# Side-chain edits in a minibinder against an AhpC/TSA family protein

The target is a bacterial AhpC/TSA family protein.

Target sequence: MSNQNEDKTIFNAPAFDVNLWIDADGNKTNPIELSDFQGKFKVIYCFQSWCLGCHSQGLPALQKMVEALKNKDEVEFLAIQTVFEGHDANTFEKMVETQAKYNLKIPFGHDPGDETTGNRSKILTNYQTGGTPWFIFIDKHDKVVFADFHLNVENAIEFLKTV

Starting binder sequence: MTLEEYRRLLTDGPEFYEKVKRVKREYDRIERKLSPSQRERMLELYAERAPEWERKGLSVEEIFQELVAIVREVIEED

Computed backbone of the complex, before any changes:
């Protein structure tokens, strides 16, 4: 049996259920939810501030995609700090610092989980992410169509331009 | 499109992908136990070296190998 059992099925995107957000300018804002982007293609990037792979691979890839698609209204980008360890280090404040460091003018959410998820990110739990870095593509019908730690940035940009 | 078709479209193919996964697993295994201060030191070293990696055009696999090297340096500093 191969590695196909958890990646075989396109599925309905769960709600985010993340309560702490900053907007594209770094200001605290009301919670953002999947339903705010009906009809759009959504790209969700999951990271933790202390995660070196997130800084070395995922955040630069996200920067390239956001820049390349900045005039494509059909595509929305979000980053979420999906905390499942190191809660004292992977803080809301460090998430704010990360947004500024990479000059990413997109909303960022802070998802430390709660007692119902054993203090593990709700995104990690409900989307069954593989940790961080992690990319999630959600199509215009709110189906998760891609979820992985790695993608080819140039291929992703070319695809997203066509949505 | 199916999930498999999206995966083929958005990644570098299965052989390259498996090589990257192997190095990432090694990286994850060794960094998992670092203290918060060691992780800050790790990020400092990354910030110092990353411009050189970009100039050299390192592959994803090569970058993860450099990250493993940084983690080992940070461990040895203690």
């Amino acid at each position: 049996m191969s590695n196909q059992n958890e990646d075989k099925t396109i599925f309905n995107a769960p709600a985010f259920d993340v309560n702490l957000w900053i907007d594209a300018d770094g200001n605290k804002t009301n919670p953002i939810e999947l339903s705010d982007f009906q009809g759009k293609f959504k790209v969700i990037y999951c990271f933790q501030s202390w995660c070196l792979g997130c800084h070395s691979q995922g955040l630069p890839a996200l920067q390239k995609m956001v820049e390349a698609l900045k005039n494509k209204d059909e595509v929305e980008f979000l980053a979420i700090q999906t905390v499942f360890e190191g809660h004292d280090a992977n803080t809301f404040e460090k998430m704010v610092e990360t947004q500024a460091k990479y000059n990413l003018k997109i909303p960022f959410g802070h998802d430390p989980g709660d007692e119902t998820t054993g203090n593990r990110s709700k995104i990690l739990t409900n989307y069954q992410t593989g940790g961080t870095p992690w990319f999630i593509f959600i199509d215009k019908h709110d189906k998760v169509v891609f979820a992985d730690f790695h993608l080819n940035v140039e291929n992703a940009i070319e695809f997203l331009k066509t949505v | 499109m199916t999930l498999e078709e999206y995966r083929r479209l958005l990644t570098d193919g299965p052989e390259f992908y498996e090589k990257v996964k192997r190095v990432k697993r090694e990286y994850d295994r060794i960094e998992r136990k670092l203290s918060p201060s060691q992780r800050e030191r790790m990020l400092e070293l990354y910030a110092e070296r990353a411009p050189e990696w970009e100039r050299k055009g390192l592959s994803v696999e090569e970058i993860f190998q450099e990250l493993v090297a940084i983690v080992r340096e940070v461990i040895e500093e203690d």

All structures here are predicted, and every effect on binding is computed from them rather than measured.

## The binder's amino terminus and helices 2 and 4

The first step makes the edit L3->Q in helix 1 of the binder, and predicted binding is unchanged. The leucine rests against target K8, T9, I10 and V145. Glutamine keeps the contact with I10 and forms a hydrogen bond to the backbone of K8, so a polar interaction may make up for the lost packing. The starting design remains the template, the best design so far and the one that receives the next edit.

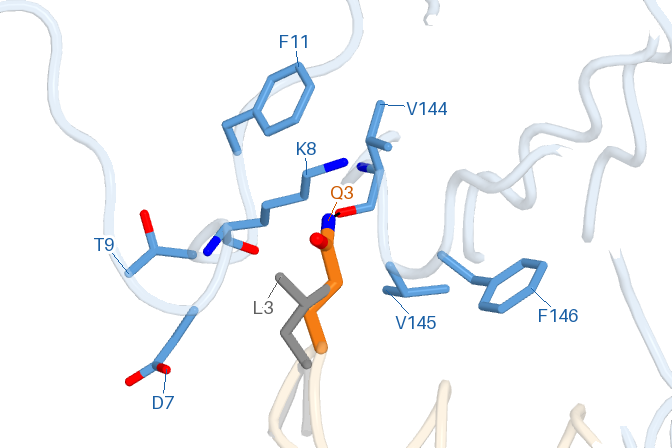
Close-up of L3->Q near target K8, T9 and V145, with the old side chain gray, the new one orange and the target's residues blue. Here and below, any dashes link polar atoms that lie close in one sampled model; the text counts only contacts that most of the models share.

In helix 2, E18->T has no appreciable effect on predicted binding. The glutamate only grazes target N3, and threonine finds no lasting partner, which suggests there is little to gain or lose here. The template keeps E18.

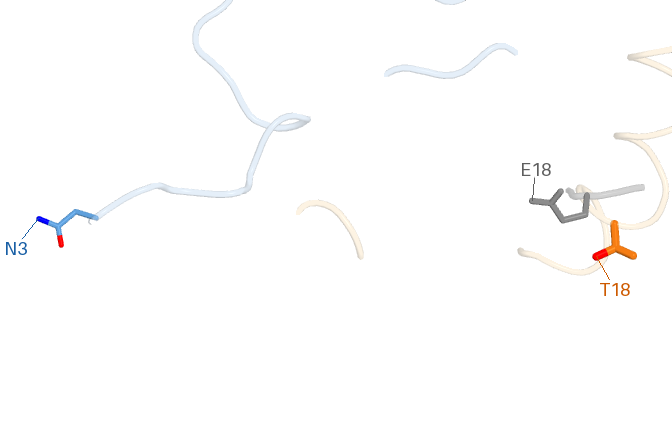
The edit E18->T, shown with target N3.

The edit F64->Y, in helix 4, is expected to help greatly. Phenylalanine lies against target Q57, while tyrosine touches both Q57 and G53. Elsewhere, binder Y46 loses its hydrogen bond to the backbone of target H55. A ring with a polar hydroxyl may suit this partly polar surface better, but the hydroxyl shows no hydrogen bond to the target, and the contacts do not explain the size of the gain. Y64 enters the template.

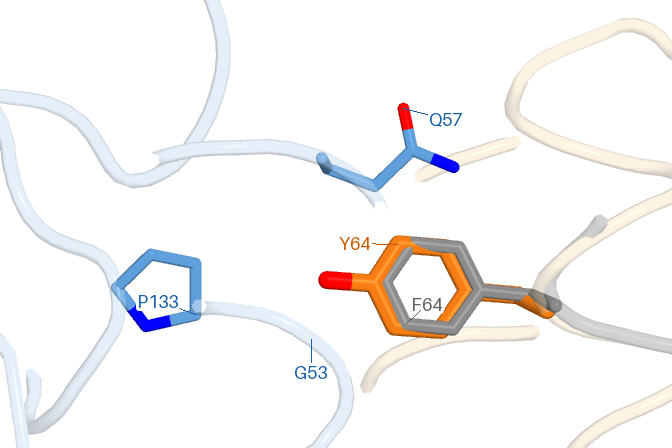
The edit F64->Y among target G53, Q57 and P133.

Back in helix 2, E18->Q leaves predicted binding where it was. Neither side chain holds a stable contact with the target, so replacing the acid with a neutral amide presumably matters little to the interface. The edit is set aside.

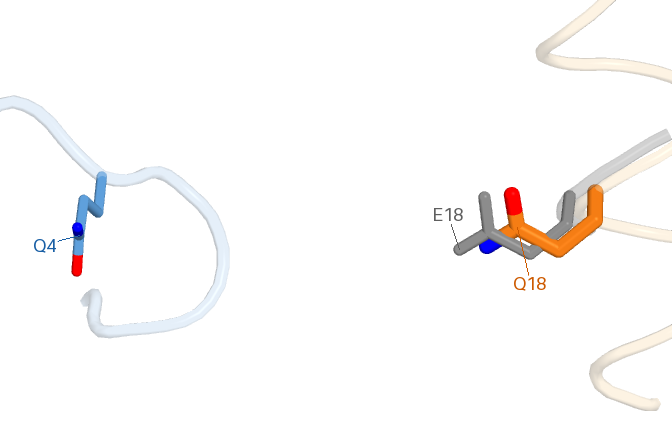
The edit E18->Q, shown with target Q4.

With L67->D in helix 4, predicted binding is improved. Leucine touches target L52, and aspartate preserves that contact while adding a hydrogen bond to target S56. Binder Y27 also settles against target L52 and bonds to the backbone of L52 and G53, although some packing elsewhere is lost, including that of binder Y64 on G53. A carboxylate is a good acceptor for a serine hydroxyl, making the bond to S56 a plausible source of the gain. D67 is carried forward alongside Y64.

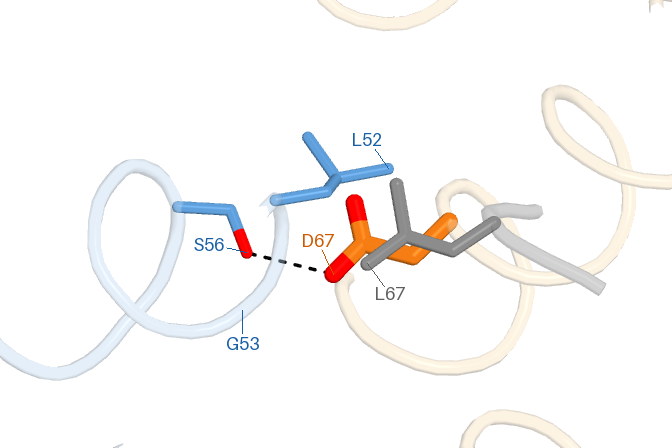
The edit L67->D beside target L52, G53 and S56.

## The surfaces around target H150 and H55

The next step, T11->N in the loop after helix 1, is expected neither to help nor to hurt. Threonine contacts target F146 and H150, and its backbone bonds to N155. Asparagine keeps the backbone bond, trades F146 for L151, and adds hydrogen bonds to target D148 and the backbone of H150. Polar groups must give up water to pair with each other, so the new bonds may only repay that cost. T11 stays.

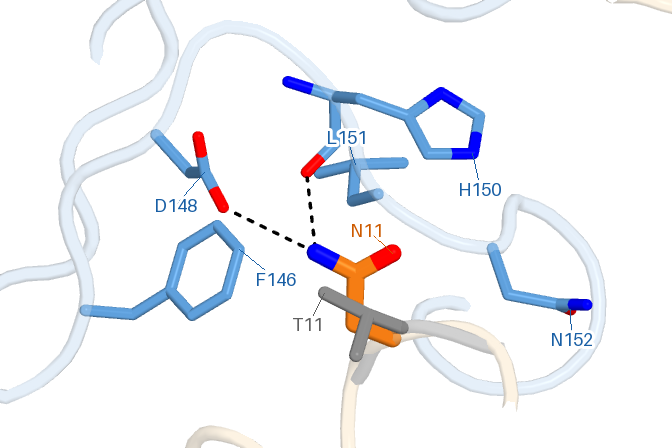
The edit T11->N with target F146, D148, H150 and L151.

Predicted binding is also unchanged by V20->I in helix 2. Both branched side chains lean on target F149, and the extra carbon reaches no new partner. Binder Y27 loses its bonds to the target backbone without an evident penalty, a sign that they may contribute little. The template retains V20.

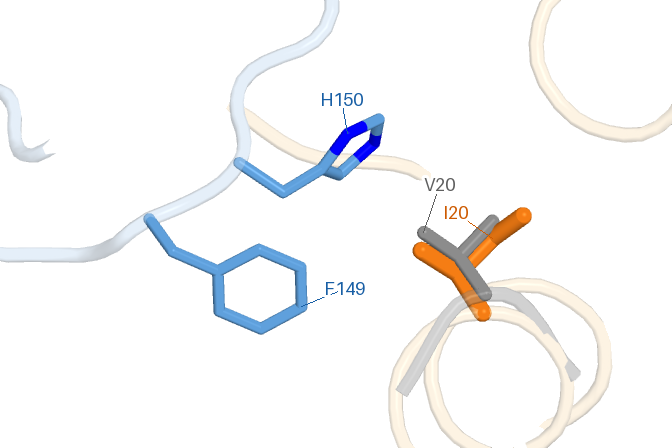
The edit V20->I next to target F149 and H150.

In helix 3, L43->K is expected to hurt. Leucine nestles against target W50, L52 and H55, whose rings and aliphatic carbons suit a nonpolar neighbor. Lysine gives up those contacts and brings its positive charge close to target K94. Lost packing and charge repulsion probably both contribute, and the template keeps L43.

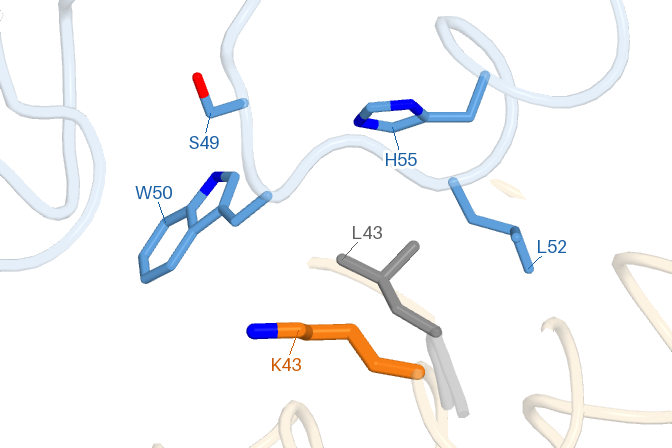
The edit L43->K near target S49, W50, L52 and H55.

Trimming a helix 4 side chain with I63->V makes no real difference to predicted binding. Valine meets target S56 and Q57 just as isoleucine does, so the missing carbon appears dispensable. The edit is not carried forward.

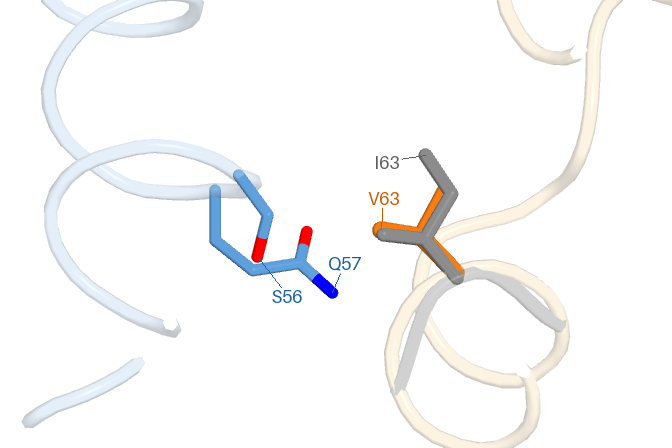
The edit I63->V beside target S56 and Q57.

## Contacts near target I10, W50 and Q57

One step combines L3->P, Y27->L, Y46->E and V60->A, an edit in each helix, and predicted binding is improved. Binder P3 keeps the contacts with target T9 and I10, exchanging V145 for K8. L27 only brushes target L52 and G53, whose backbone the tyrosine bonded to. E46 still lies along target L52, H55 and S56 but lacks the tyrosine's bond to the H55 backbone. A60 retains a backbone hydrogen bond to target Q57 and no longer reaches H150.

The edited residues mostly shed contacts, yet elsewhere binder R7, Y17 and V20 gain packing against target F146, F149 and H150, respectively. Binder E31 is also no longer close to the like charge of target E85. The binder may sit better as a whole, though no single edit can take the credit. All four join the template.

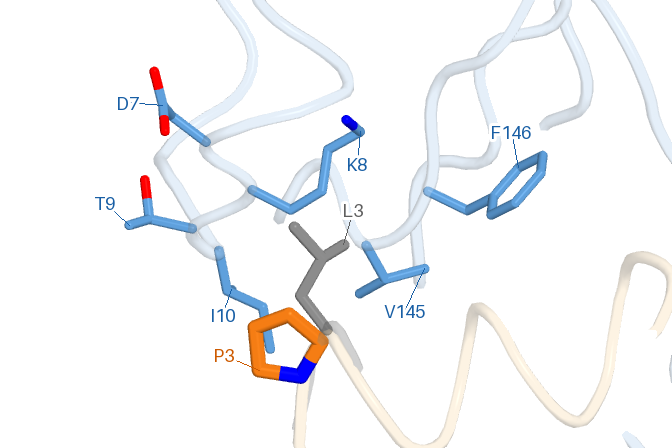
The edit L3->P with target K8, T9, I10 and V145.

On this template, L43->V leaves predicted binding unchanged. Valine loses the leucine's contact with target L52 but still touches W50 and H55. Nearby, binder P36 and I70 pick up target W50 and L52, respectively, while binder R39 exchanges its bond to the W50 backbone for a salt bridge with target E85. Set beside the lysine result, this suggests that nonpolar character matters more than exact size at position 43. L43 remains.

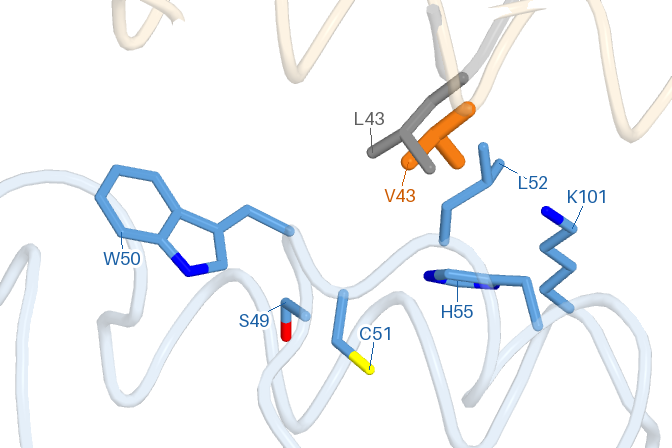
The edit L43->V near target W50, L52 and H55.

The loop edit T11->E is predicted to be neutral for binding. Threonine has only glancing contacts in this template. Glutamate rests on target F146 and makes a backbone hydrogen bond to N155, but it also approaches the negative charge of target D148. These effects may cancel, or the position may simply matter little. The template keeps T11.

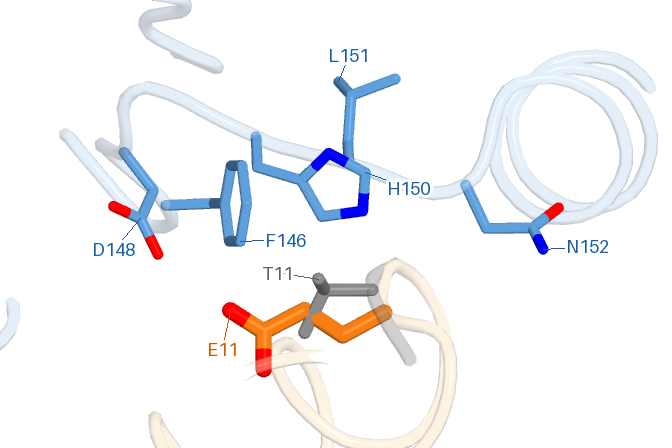
The edit T11->E among target F146, D148 and H150.

After A60->E in helix 4, predicted binding is again about the same. The backbone bond to target Q57 persists, and the longer side chain lies against Q57 and H150, forming a hydrogen bond with the histidine. The added contacts bring no clear benefit, perhaps because immobilizing and desolvating a glutamate is costly. A60 stays in place.

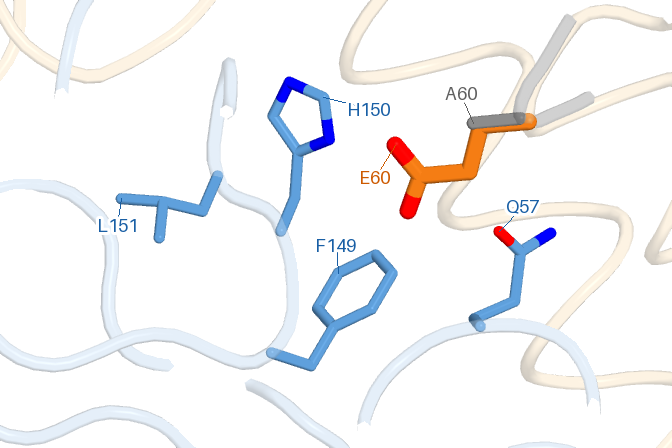
The edit A60->E with target Q57, F149 and H150.

## The target's aromatic residues and the helix bearing S56

Together, L10->A, K21->L, L43->R and A60->L are expected to hurt greatly. Binder L10, in helix 1, fits among target F137, F146, A156 and F159 and shares a backbone hydrogen bond with N152. Alanine loses that bond and barely reaches the target. L21 keeps the contact with target F149 but cannot form the lysine's salt bridge to E6. R43 leaves target W50, L52 and H55 and sits near K94, as lysine did. L60 touches target Q57 and H150 but loses the backbone bond to Q57.

Withdrawing from both hydrophobic patches is a likely cause, although the effects of the edits cannot be separated. None is kept.

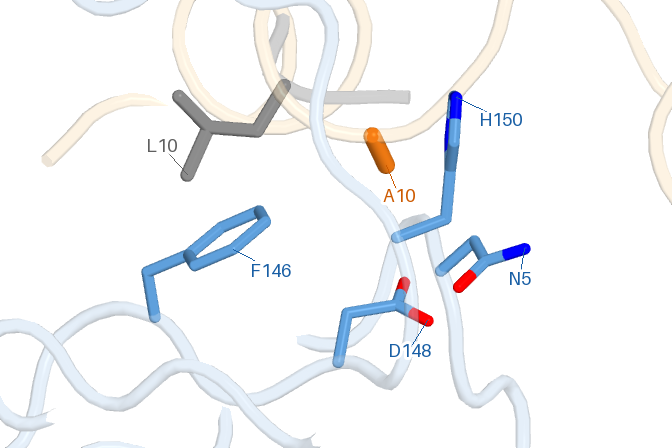
The edit L10->A, with the old binder laid onto the new pose, near target N5, F146, D148 and H150.

The combination Y17->F, K24->I, R39->W and D67->V sharply reduces predicted binding. Without the hydroxyl, binder position 17 loses its hydrogen bonds to target N5 and D148, and its packing shrinks to F149 alone. I24 also touches only F149, giving up the lysine's contact with target P133 and its bond to the T132 backbone. W39 rests on target W50 without the arginine's bond to that residue's backbone, and V67 touches target L52 without bonding to S56.

Every edit preserves some packing while removing hydrogen bonding, which suggests that these polar interactions matter as a group. The template stays as it is.

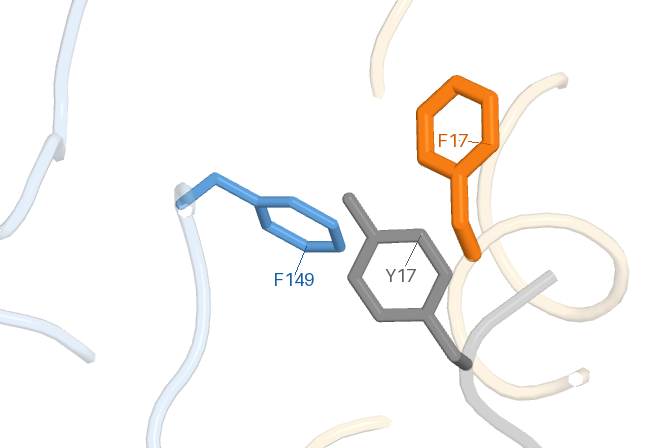
The edit Y17->F beside target F149, with the old binder laid onto the new pose.

When T11->I, L27->F, E46->N and D67->L are made together, predicted binding is reduced. Binder I11 and F27 make firmer contact than their predecessors, with target F146 and L52, respectively. However, N46 keeps target L52 while losing H55 and S56, and L67 touches S56 without a hydrogen bond. Binder K24 also lets go of target T132 and P133. The result agrees with the earlier preference for aspartate over leucine at position 67, but the other edits may share the blame. The set is dropped.

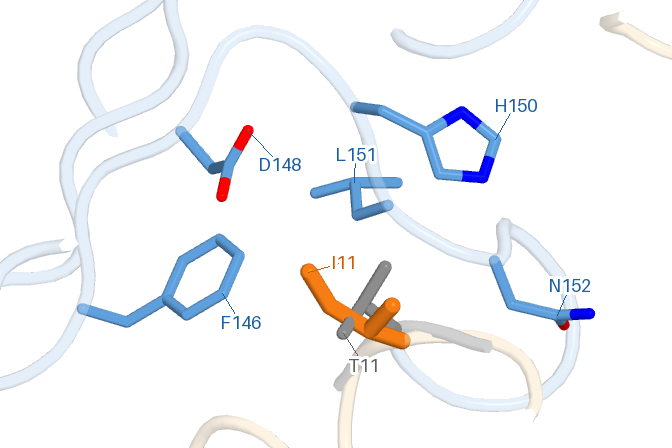
The edit T11->I near target F146, H150 and L151.

A step joining Y6->Q, K24->H, I63->M and D67->P is expected to hurt. Binder Y6 lies against target V145 and F159, whereas glutamine keeps F159 and bonds to the V145 backbone. H24 retains target F149 but loses T132 and P133. M63 replaces packing on target S56 and Q57 with a backbone bond to Q57. P67 loses the bond to S56 and, having no backbone NH, may also distort helix 4. Binder P3 comes away from target K8, T9 and I10 as well. Any of these changes could contribute, and the template takes none of the edits.

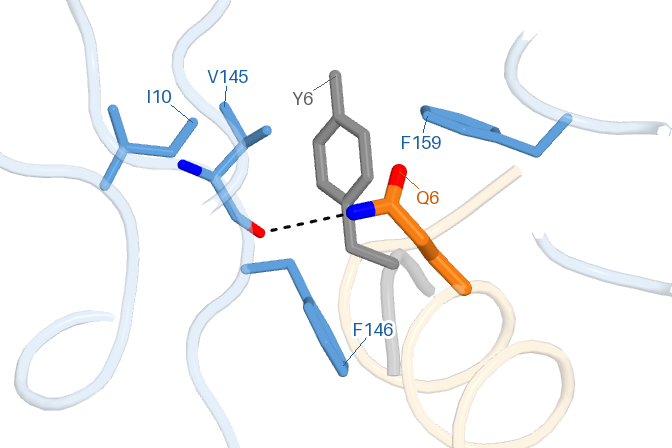
The edit Y6->Q with target I10, V145, F146 and F159.

With L10->P, D12->V, R39->L and M42->L, predicted binding is greatly reduced. Binder P10 keeps much of the leucine's packing and its backbone bond to target N152, but exchanges F159 for L151. V12 touches target H150 and N152 without the aspartate's hydrogen bonds to them, and gains a backbone bond to target Q4. L39 stays on target W50 but loses the bond to its backbone, while L42 meets target L52 as methionine does. Binder P3 again loses its contacts. Missing hydrogen bonds and proline strain in helix 1 are plausible causes, though neither is isolated. These edits are left out.

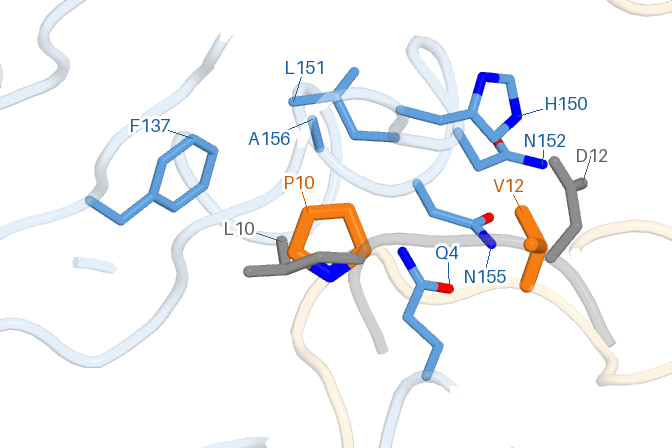
The edits L10->P and D12->V among target Q4, F137, H150, L151 and N152.

## The whole interface

The best design overall carries L3->P, Y27->L, Y46->E, V60->A, F64->Y and L67->D, and its predicted binding is greatly improved over the start.

Final binder sequence: MTPEEYRRLLTDGPEFYEKVKRVKRELDRIERKLSPSQRERMLELEAERAPEWERKGLSAEEIYQEDVAIVREVIEED

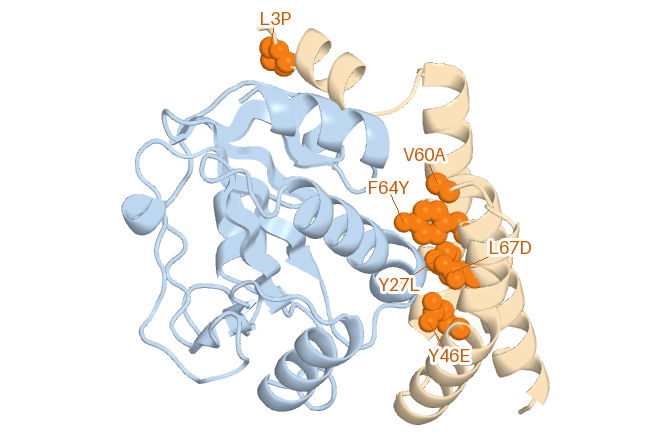
The whole final complex, with the target pale blue, the binder pale orange and the side chains that differ from the start as orange spheres.

The predictions favor a binder that covers the target's hydrophobic patches and places hydrogen bonds around them. Binder L10 fills the patch formed by target F137, F146, A156 and F159, with binder Y6 and L9 alongside. Binder M42 and L43 cover the region around target W50 and L52, where position 43 does best with a nonpolar residue such as leucine or valine. On helix 4, tyrosine at 64 and an aspartate at 67 that bonds to target S56 have the clearest support, since each improves predicted binding as a single edit.

Combined edits give less direct support for keeping L10 and the polar groups of binder D12, Y17, K21, K24 and R39. Of these, Y17, K21 and K24 serve two purposes, laying their carbons on target F149 while their tips bond to other residues. Binder positions 11, 18, 20, 60 and 63 tolerate the single edits tried, with no clear gain. The predictions disfavor a positive charge at position 43, near target K94, and sets of edits that shrink L10, put proline at 10 or 67, or replace hydrogen-bonding side chains with ones that only pack.